# Designing a minibinder against the helical face of bacterioferritin

The residue that gives this site its character is a tyrosine. Its ring sits among aliphatic side chains on a helical face of bacterioferritin, the target here, with a short loop running along one edge. Bacterioferritin is a bacterial iron-storage protein. The binder is a 67-residue minibinder that meets this face with two helices, called helix 2 and helix 3 below.

Every effect described was inferred from how a structure prediction model rated the interface, so structures and outcomes alike are computed, not measured.

Target sequence: MAEKNITRDQLAELLNEDLAREYQAIIAYVVYSQVIKGAEYMSIADQLEQHAHEELEHALTISRQIDYLGHTPTVKAKPVKVSEDAREMLRFDLDNENETVRNYRQRVRQCEALNEFAMAEQIREILVQEQDHQIDLATALGEDVPDVGTAGD

Starting binder sequence: SDDDDSDDDEDIQAKIAELEQRAKSLPPDARELAEQFLRALKLVARAGNKSLQEVAIQILEEIFRRN

In silico complex, binder last:
Amino acid sequence: MAEKNITRDQLAELLNEDLAREYQAIIAYVVYSQVIKGAEYMSIADQLEQHAHEELEHALTISRQIDYLGHTPTVKAKPVKVSEDAREMLRFDLDNENETVRNYRQRVRQCEALNEFAMAEQIREILVQEQDHQIDLATALGEDVPDVGTAGD
Amino acid sequence: SDDDDSDDDEDIQAKIAELEQRAKSLPPDARELAEQFLRALKLVARAGNKSLQEVAIQILEEIFRRN
Repeated sequence: MAEKNITRDQLAELLNEDLAREYQAIIAYVVYSQVIKGAEYMSIADQLEQHAHEELEHALTISRQIDYLGHTPTVKAKPVKVSEDAREMLRFDLDNENETVRNYRQRVRQCEALNEFAMAEQIREILVQEQDHQIDLATALGEDVPDVGTAGD
Repeated sequence: SDDDDSDDDEDIQAKIAELEQRAKSLPPDARELAEQFLRALKLVARAGNKSLQEVAIQILEEIFRRN
């Protein structure tokens, strides 16, 4: 229902929330990759560095779409949580990825409802990487990837 | 080894100082975001991680371009 009633202006506002979350992710991945301790976390620390690079690409992509819709890309980031515990750092990252996957799934549907198929395609490409991030983080935690559900089952 | 590394350290410190000066002219919200990435840049500069330095610098430049 909400997806069919969304306007282009509302889509841009939601993409700005997504952009703020991308900034949150970049900061978290950069910082955690440099401070996480423990031999068992060395492999994931390298992956967090790669994740930071990919989130930069996402932020640039989303910014261009917001500009395309006639809006100004936000300069705010969602708050970065802090921890000294490696598992808690990884949990914060996974929580962020789960929320991001849920939101971008909705964005694809919203873009398609507005006939923005090229934008939807770019967001699908982001989703491929975000799923890989979920897999990396869940694996590092020794867990299965969580089911984040789908809107409009 | 150390000789070339010394020049790289001075280069990144000069870049950080330049970015800090440019951030002072930003509107409050943009300045707050830039300051977060400046702190991240300083962290990865101390670690010698040039790849992540580039990530932080690219975001900072984007913030400046838009403001």

The tyrosine is the target's Tyr23. In the starting model, the binder's Leu33 and Phe37 (helix 2) and Ile59 (helix 3) all touched it. The target's Val30, Gln34, Glu49, His53 and Leu56 lined the rest of the helical surface, while Pro73, Val75 and Lys76 belonged to the loop. Each variant below was compared with the best design so far, "the reference", which at first was the starting binder.

## The helix 3 start and its neighbours

Leu52Asn changed a residue near the start of the binder's helix 3. With the reference as the baseline, it was predicted to lower affinity for the target by a large margin. Leu52 had packed against the target's Val30, Gln34 and Glu49, and the model could not place Asn52 with any certainty. A likely reason is that asparagine is polar and offers less greasy surface to Val30. The reference was unchanged.

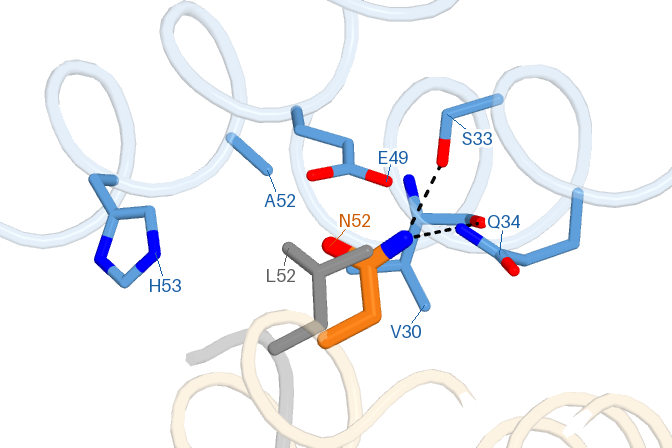
Close-up of Leu52Asn, with the old side chain in gray, the new one in orange and the target's Val30, Ser33, Gln34, Glu49, Ala52 and His53 in blue. The close-ups each come from a single predicted structure, whose polar contacts are dashed; the discussion ignores those that don't recur across predictions.

Next came Ala47Ser/Glu62Arg, one mutation late in helix 2 and one in helix 3. This was the variant whose binding was assessed next, and it was predicted to be far weaker than the reference. The contacts don't explain why: Ser47 gained a hydrogen bond to the target's Gln34, which Ala47 had only grazed, and Arg62 still touched the target's Leu60, as Glu62 had. Neither mutation can be blamed separately, and both were dropped.

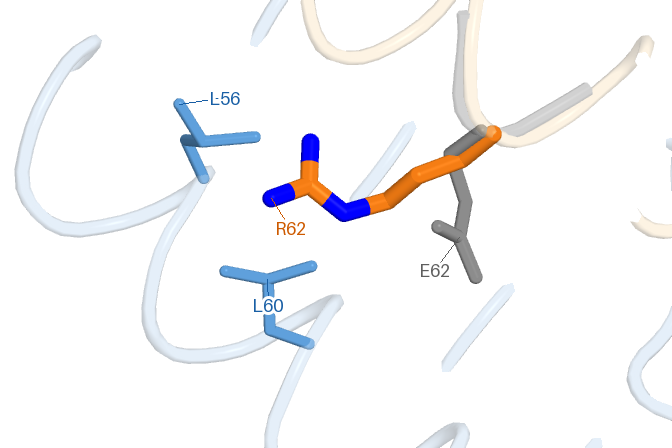
Close-up of Glu62Arg, with the target's Leu56 and Leu60.

Leu52Tyr/Glu62Asp vs. the reference: far weaker, by prediction. Neither new side chain settled into a reliable position, so the old contacts of Leu52 with Val30, Gln34 and Glu49, and of Glu62 with Leu60, could not be counted on. Tyrosine is much bulkier than leucine and may not have fitted at position 52, but the pair doesn't show how much each mutation mattered. The reference stood.

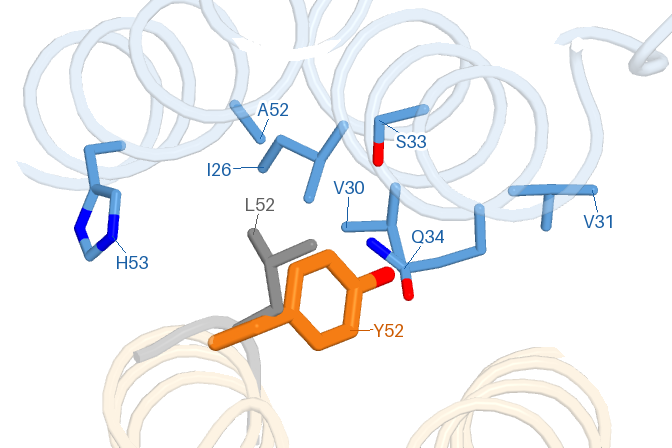
Close-up of Leu52Tyr, laid onto the earlier design's pose, with the target's Ile26, Val30, Val31, Ser33, Gln34, Ala52 and His53.

Val44Gly sat on helix 2, facing the target's Gln34. Predicted binding after this mutation was far weaker. Val44 had packed against Gln34; glycine has no side chain to do so, and the model was unsure of the local arrangement. Glycine also tends to loosen helices, which may have added to the loss. Val44 stayed.

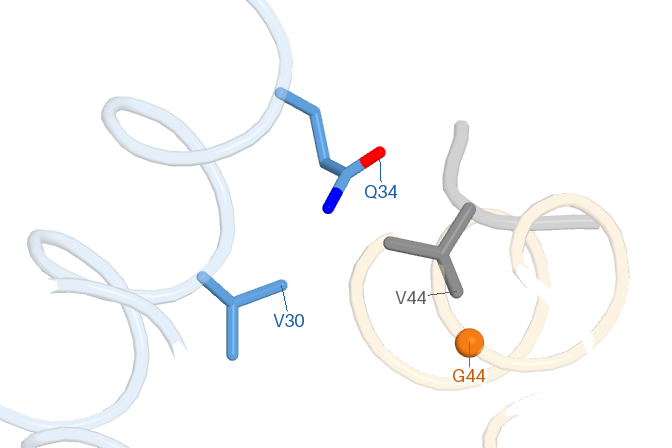
Close-up of Val44Gly, with the target's Val30 and Gln34.

## The Tyr23 patch and the loop edge

Leu33Val/Ala40Val changed two helix 2 positions. Carrying both, the binder was predicted to bind far worse than the reference. Leu33 had touched the target's Tyr23, Val75 and Ala77; Val33 kept Val75, picked up Lys76 and lost the other two. Val40 gained Ile27 and Val30, and the binder's Ile63 gained Val75. New contacts evidently didn't compensate. Valine's shorter reach towards Tyr23 is one possible reason, though the two mutations were never separated. Neither was kept.

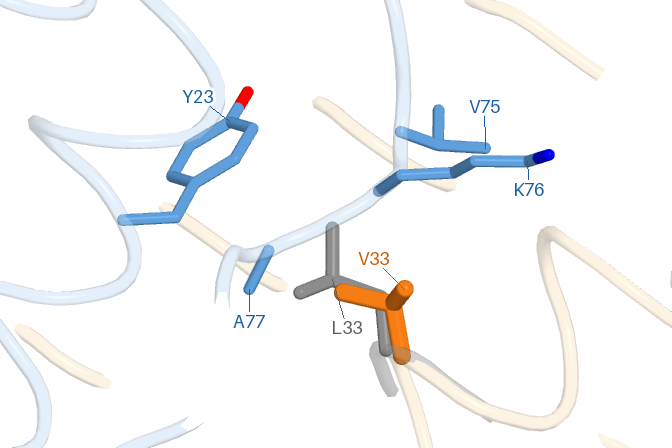
Close-up of Leu33Val, with the target's Tyr23, Val75, Lys76 and Ala77.

Ile59Glu put an acid in the middle of helix 3. With the reference as the baseline, it was predicted to lower affinity for the target, again by a lot. Ile59 had packed on the target's Tyr23, Ile26 and Leu56. Glu59 still reached Tyr23 and Leu56 but lost Ile26. The probable problem is a negative charge buried against nonpolar side chains that can't offset it. The isoleucine remained.

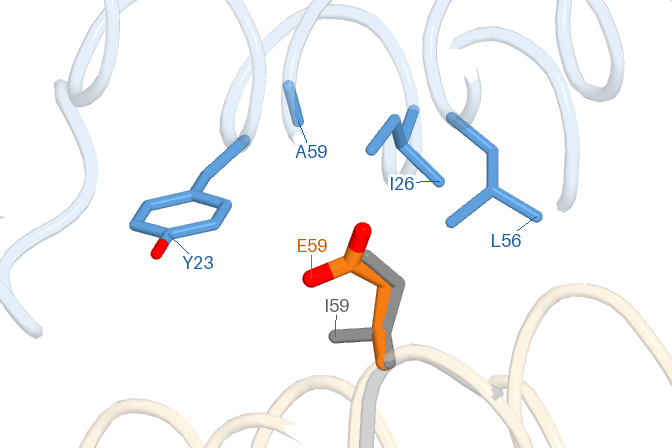
Close-up of Ile59Glu, with the target's Tyr23, Ile26, Leu56 and Ala59.

The next variant, Asp29Glu/Leu43Glu, altered both ends of the helix 2 contact surface. Its binding was predicted to be weaker than that of the reference, a clear loss but not among the largest. Glu29 kept both the packing and the salt bridge with the target's Lys76. Glu43, in contrast, had no lasting contact where Leu43 had packed on Val31 and Gln34. That makes the charged residue at 43 the likelier culprit, but the pair doesn't prove it. The reference held.

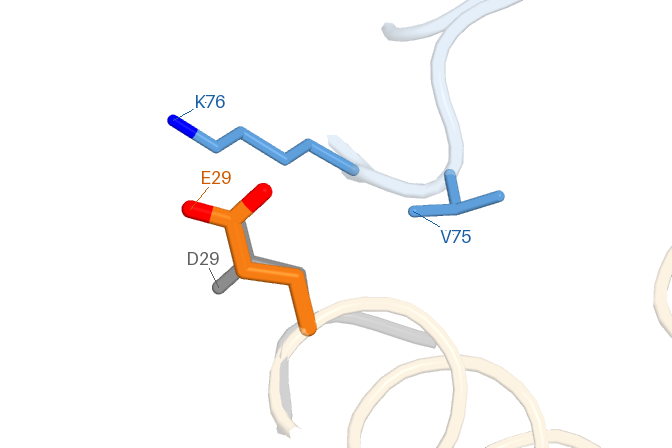
Close-up of Asp29Glu, with the target's Val75 and Lys76.

## From the helix 2 end across helix 3

Val44Ala/Ser51Glu vs. the reference: far weaker, by prediction. Val44 had packed on the target's Gln34, and Ser51, at the start of helix 3, had hydrogen-bonded to the target's His53. Neither replacement was placed with confidence. Alanine offers less surface than valine, and glutamate is larger than serine and charged, so either could have hurt. The variant was set aside.

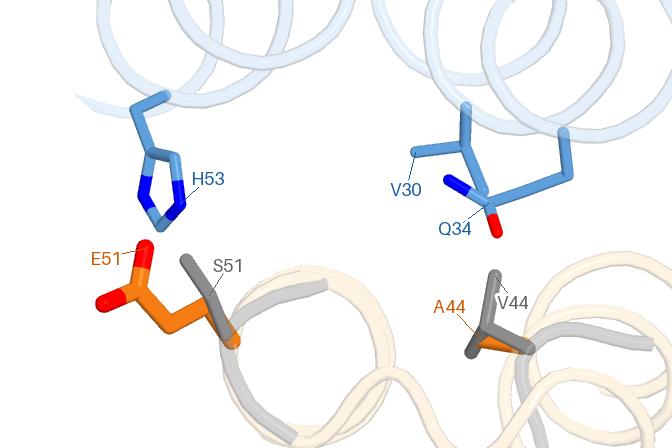
Close-up of Ser51Glu and Val44Ala, with the target's Val30, Gln34 and His53.

Val55Ile was about as gentle as a mutation gets: one extra carbon on helix 3. Predicted binding after it was nevertheless far weaker. Val55 had packed on the target's His53 and Leu56, and the model lost its certainty about this spot once isoleucine was there. The larger side chain may simply have lacked room. Valine was retained.

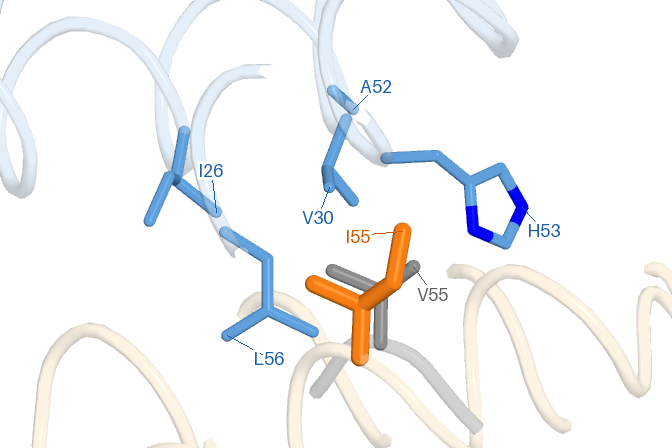
Close-up of Val55Ile, with the target's Ile26, Val30, Ala52, His53 and Leu56.

Phe37Leu replaced the one aromatic residue that helix 2 set against Tyr23. Carrying it, the binder was predicted to bind far worse than the reference. Phe37 had covered the target's Tyr23, Ile26 and Ile27, whereas Leu37 held only Ile27. The binder's Leu43 gained Val35, which was no remedy. Leucine is smaller and has no aromatic ring, which probably accounts for the lost coverage. Phe37 stayed in the reference.

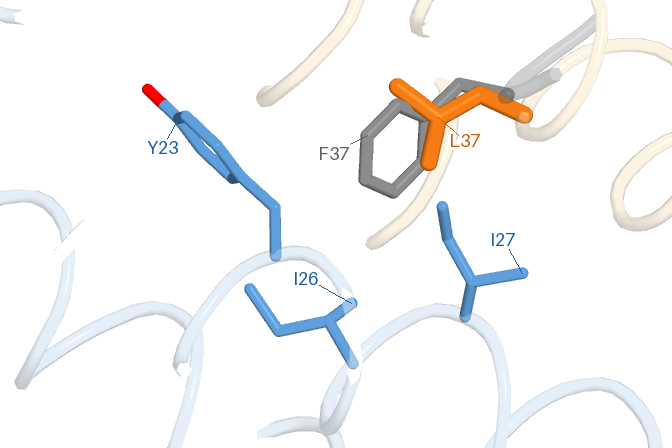
Close-up of Phe37Leu, with the target's Tyr23, Ile26 and Ile27.

Glu62Ile tested a greasy side chain further along helix 3. With the reference as the baseline, it was predicted to lower affinity for the target, a plain drop rather than a huge one. Both Glu62 and Ile62 packed on the target's Leu60, so the listed contacts offer no explanation. The glutamate was kept.

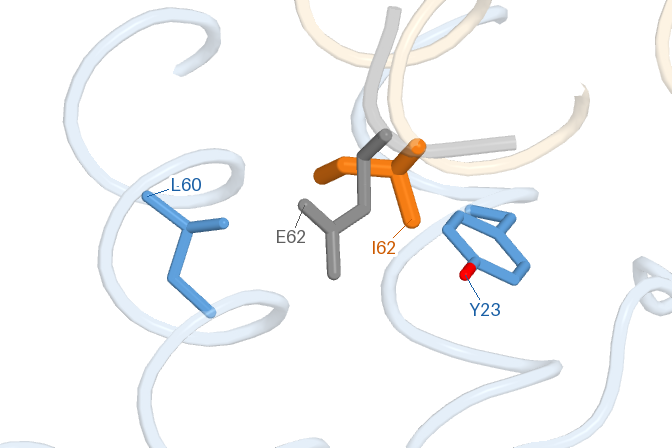
Close-up of Glu62Ile, with the target's Tyr23 and Leu60.

Phe37His/Leu43Ile came next, both on helix 2. Its binding was predicted to be far weaker than that of the reference. Phe37's contacts with Tyr23, Ile26 and Ile27, and Leu43's with Val31 and Gln34, gave way to uncertain placements. Histidine keeps an aromatic ring but is more polar than phenylalanine, a plausible handicap among isoleucines. What Leu43Ile did on its own is unknown. Neither mutation was carried forward.

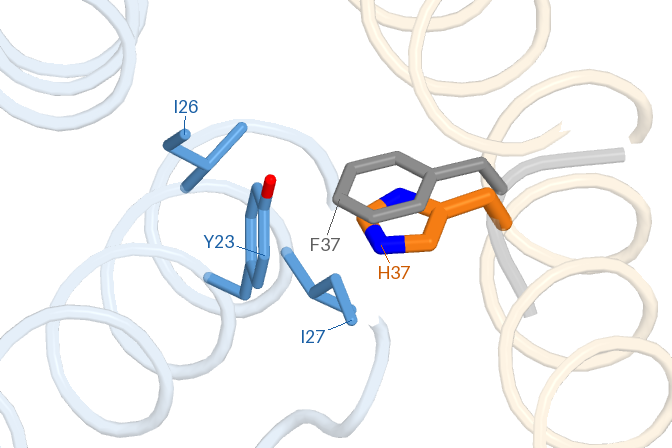
Close-up of Phe37His, with the target's Tyr23, Ile26 and Ile27.

Asn49Tyr changed the loop between the two helices. Variant vs. reference: far weaker, by prediction. Asn49 had made a hydrogen bond to the target's Glu49, and Tyr49 had no dependable position from which to replace it. The much greater bulk of tyrosine is a reasonable suspect. The asparagine stayed.

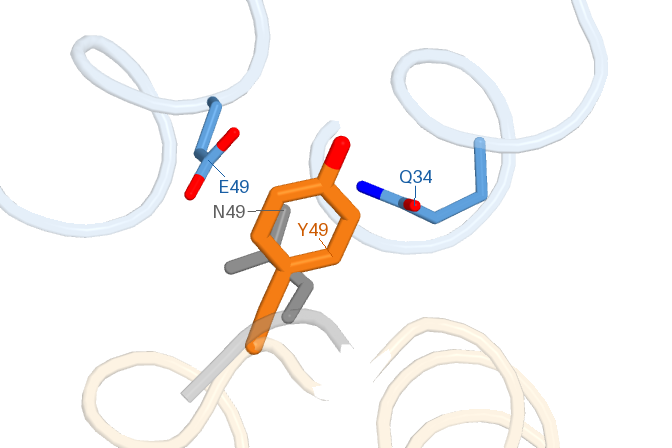
Close-up of Asn49Tyr, with the target's Gln34 and Glu49.

## The far end of helix 3 and a return to the core

Ile63Val trimmed one carbon from a helix 3 residue. Predicted binding after this mutation was stronger. Neither the old nor the new side chain had a steady contact with the target, so the interface doesn't explain the gain. Ile63Val was carried forward, and the reference now had Val63.

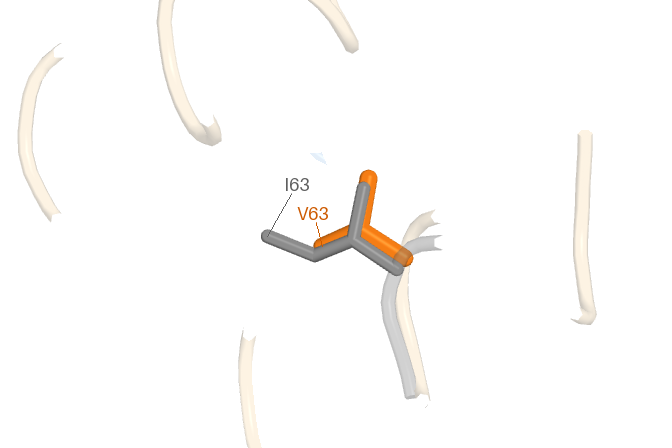
Close-up of Ile63Val, where no target residue is close enough to be drawn.

Ser51Leu was made on that updated reference. Carrying it, the binder was predicted to bind far worse. Ser51 had hydrogen-bonded to the target's His53; a leucine side chain cannot do that, and the model found no trustworthy place for it. Losing that polar partner is the simplest reading. Ser51 stayed.

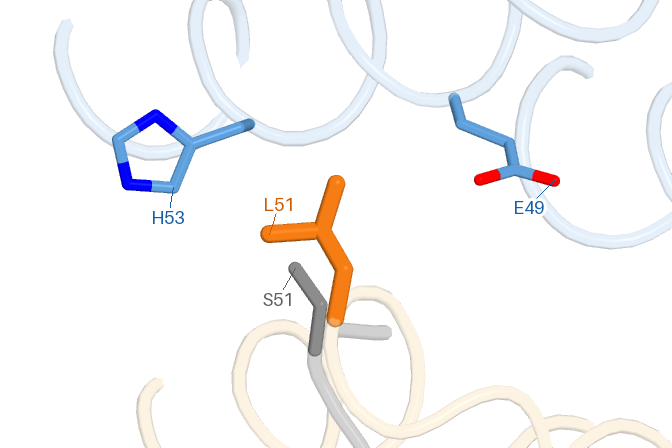
Close-up of Ser51Leu, with the target's Glu49 and His53.

Leu52His returned to the start of helix 3. With the reference as the baseline, it was predicted to lower affinity for the target by a wide margin. In this reference, Leu52 was packed only on the target's Glu49, and His52 could not be placed reliably. As with asparagine, a more polar side chain seems ill suited here. Leucine was retained.

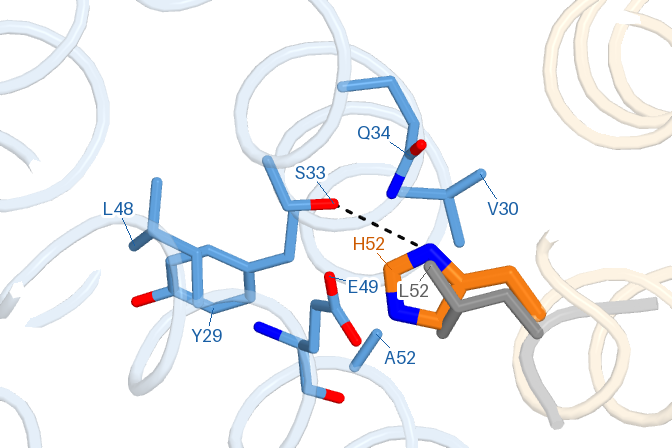
Close-up of Leu52His, with the target's Tyr29, Val30, Ser33, Gln34, Leu48, Glu49 and Ala52.

Phe37Leu was then tried again, this time with Val63 in the background. Its binding was predicted to be far weaker than that of the reference. The pattern repeated: contacts with Tyr23 and Ile26 went, and Ile27 remained. Leucine's smaller, non-aromatic side chain is still the likely reason, and the phenylalanine stayed.

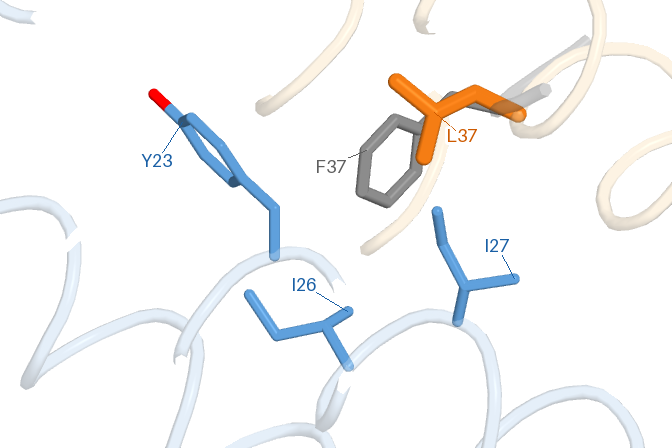
Close-up of the second Phe37Leu variant, with the target's Tyr23, Ile26 and Ile27.

Asn67Gln altered the binder's last residue, in the tail after helix 3. Variant vs. reference: stronger, by prediction. Both side chains only brushed the target's Val75, so the contacts don't account for the improvement. Gln67 joined Val63 in the reference.

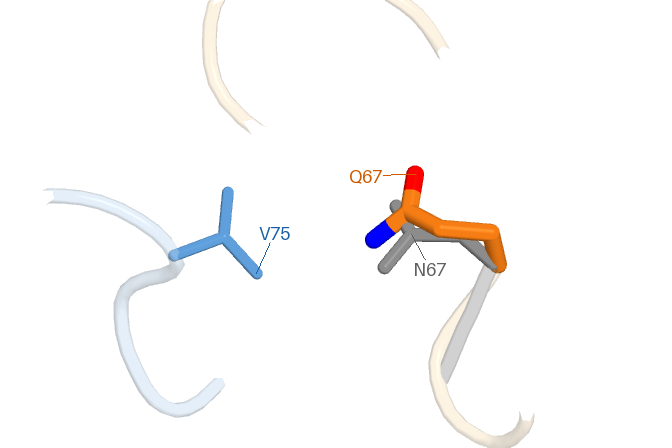
Close-up of Asn67Gln, with the target's Val75.

Ala56Ile/Arg66Leu changed two helix 3 positions. Predicted binding after the pair was stronger. Ala56 had no steady contact, while Ile56 packed on the target's Val30. Arg66 had touched Pro73; Leu66 kept that and added Val75. Elsewhere, the binder's Leu52 packed on Val30 and its Glu62 hydrogen-bonded to Ser63. Extra nonpolar surface facing nonpolar residues plausibly helped, but credit can't be divided between the two. Both were carried forward.

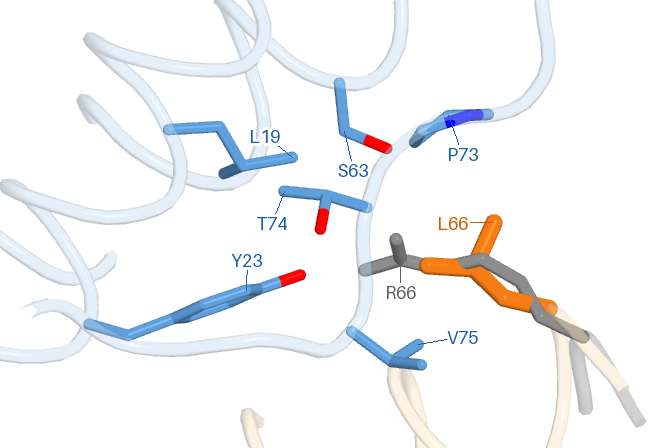
Close-up of Arg66Leu, with the target's Leu19, Tyr23, Ser63, Pro73, Thr74 and Val75.

That last variant was the overall best, combining Ala56Ile, Ile63Val, Arg66Leu and Asn67Gln. Its binding was predicted to be far stronger than the starting binder's, with a confidently modelled interface. Whether it really binds is unknown.

Final binder sequence: SDDDDSDDDEDIQAKIAELEQRAKSLPPDARELAEQFLRALKLVARAGNKSLQEVIIQILEEVFRLQ

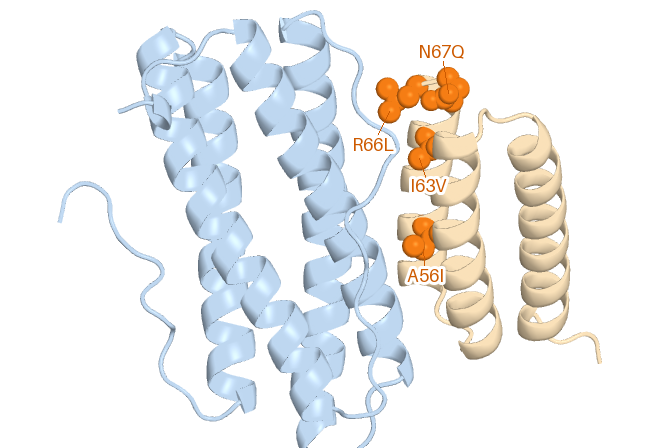
The whole final complex, with the target in pale blue, the binder in pale orange and the side chains that differ from the start as orange spheres.

## What this target wants from a binder

The predictions favor a nonpolar core around the target's Tyr23, Ile26 and Ile27. Phe37 is its clearest requirement: leucine failed twice, and histidine failed alongside another mutation. Ile59 should stay nonpolar, since glutamate did badly there.

Next to that core, position 52 favors leucine over asparagine or histidine, and Val44 should not be cut back to glycine. Val55 looks tightly fitted, as even isoleucine was costly. Leu33 and Leu43 probably matter too, but they were only changed together with other residues.

The polar contacts deserve equal care. Asn49 and Ser51 are best kept for the target's Glu49 and His53; tyrosine at 49 and leucine at 51 were both poor. An acid at position 29 suits Lys76. Glu62 is better than isoleucine, for reasons the contacts leave open.

Towards the end of helix 3, the predictions favor nonpolar side chains at 56 and 66, facing Val30 and the Pro73/Val75 edge, though these were only tested as a pair. Val63 and Gln67 also helped, without a visible cause. The main things to avoid are charge or polarity in the greasy core, extra bulk at snug positions, and giving up a polar partner for a side chain that can't replace it.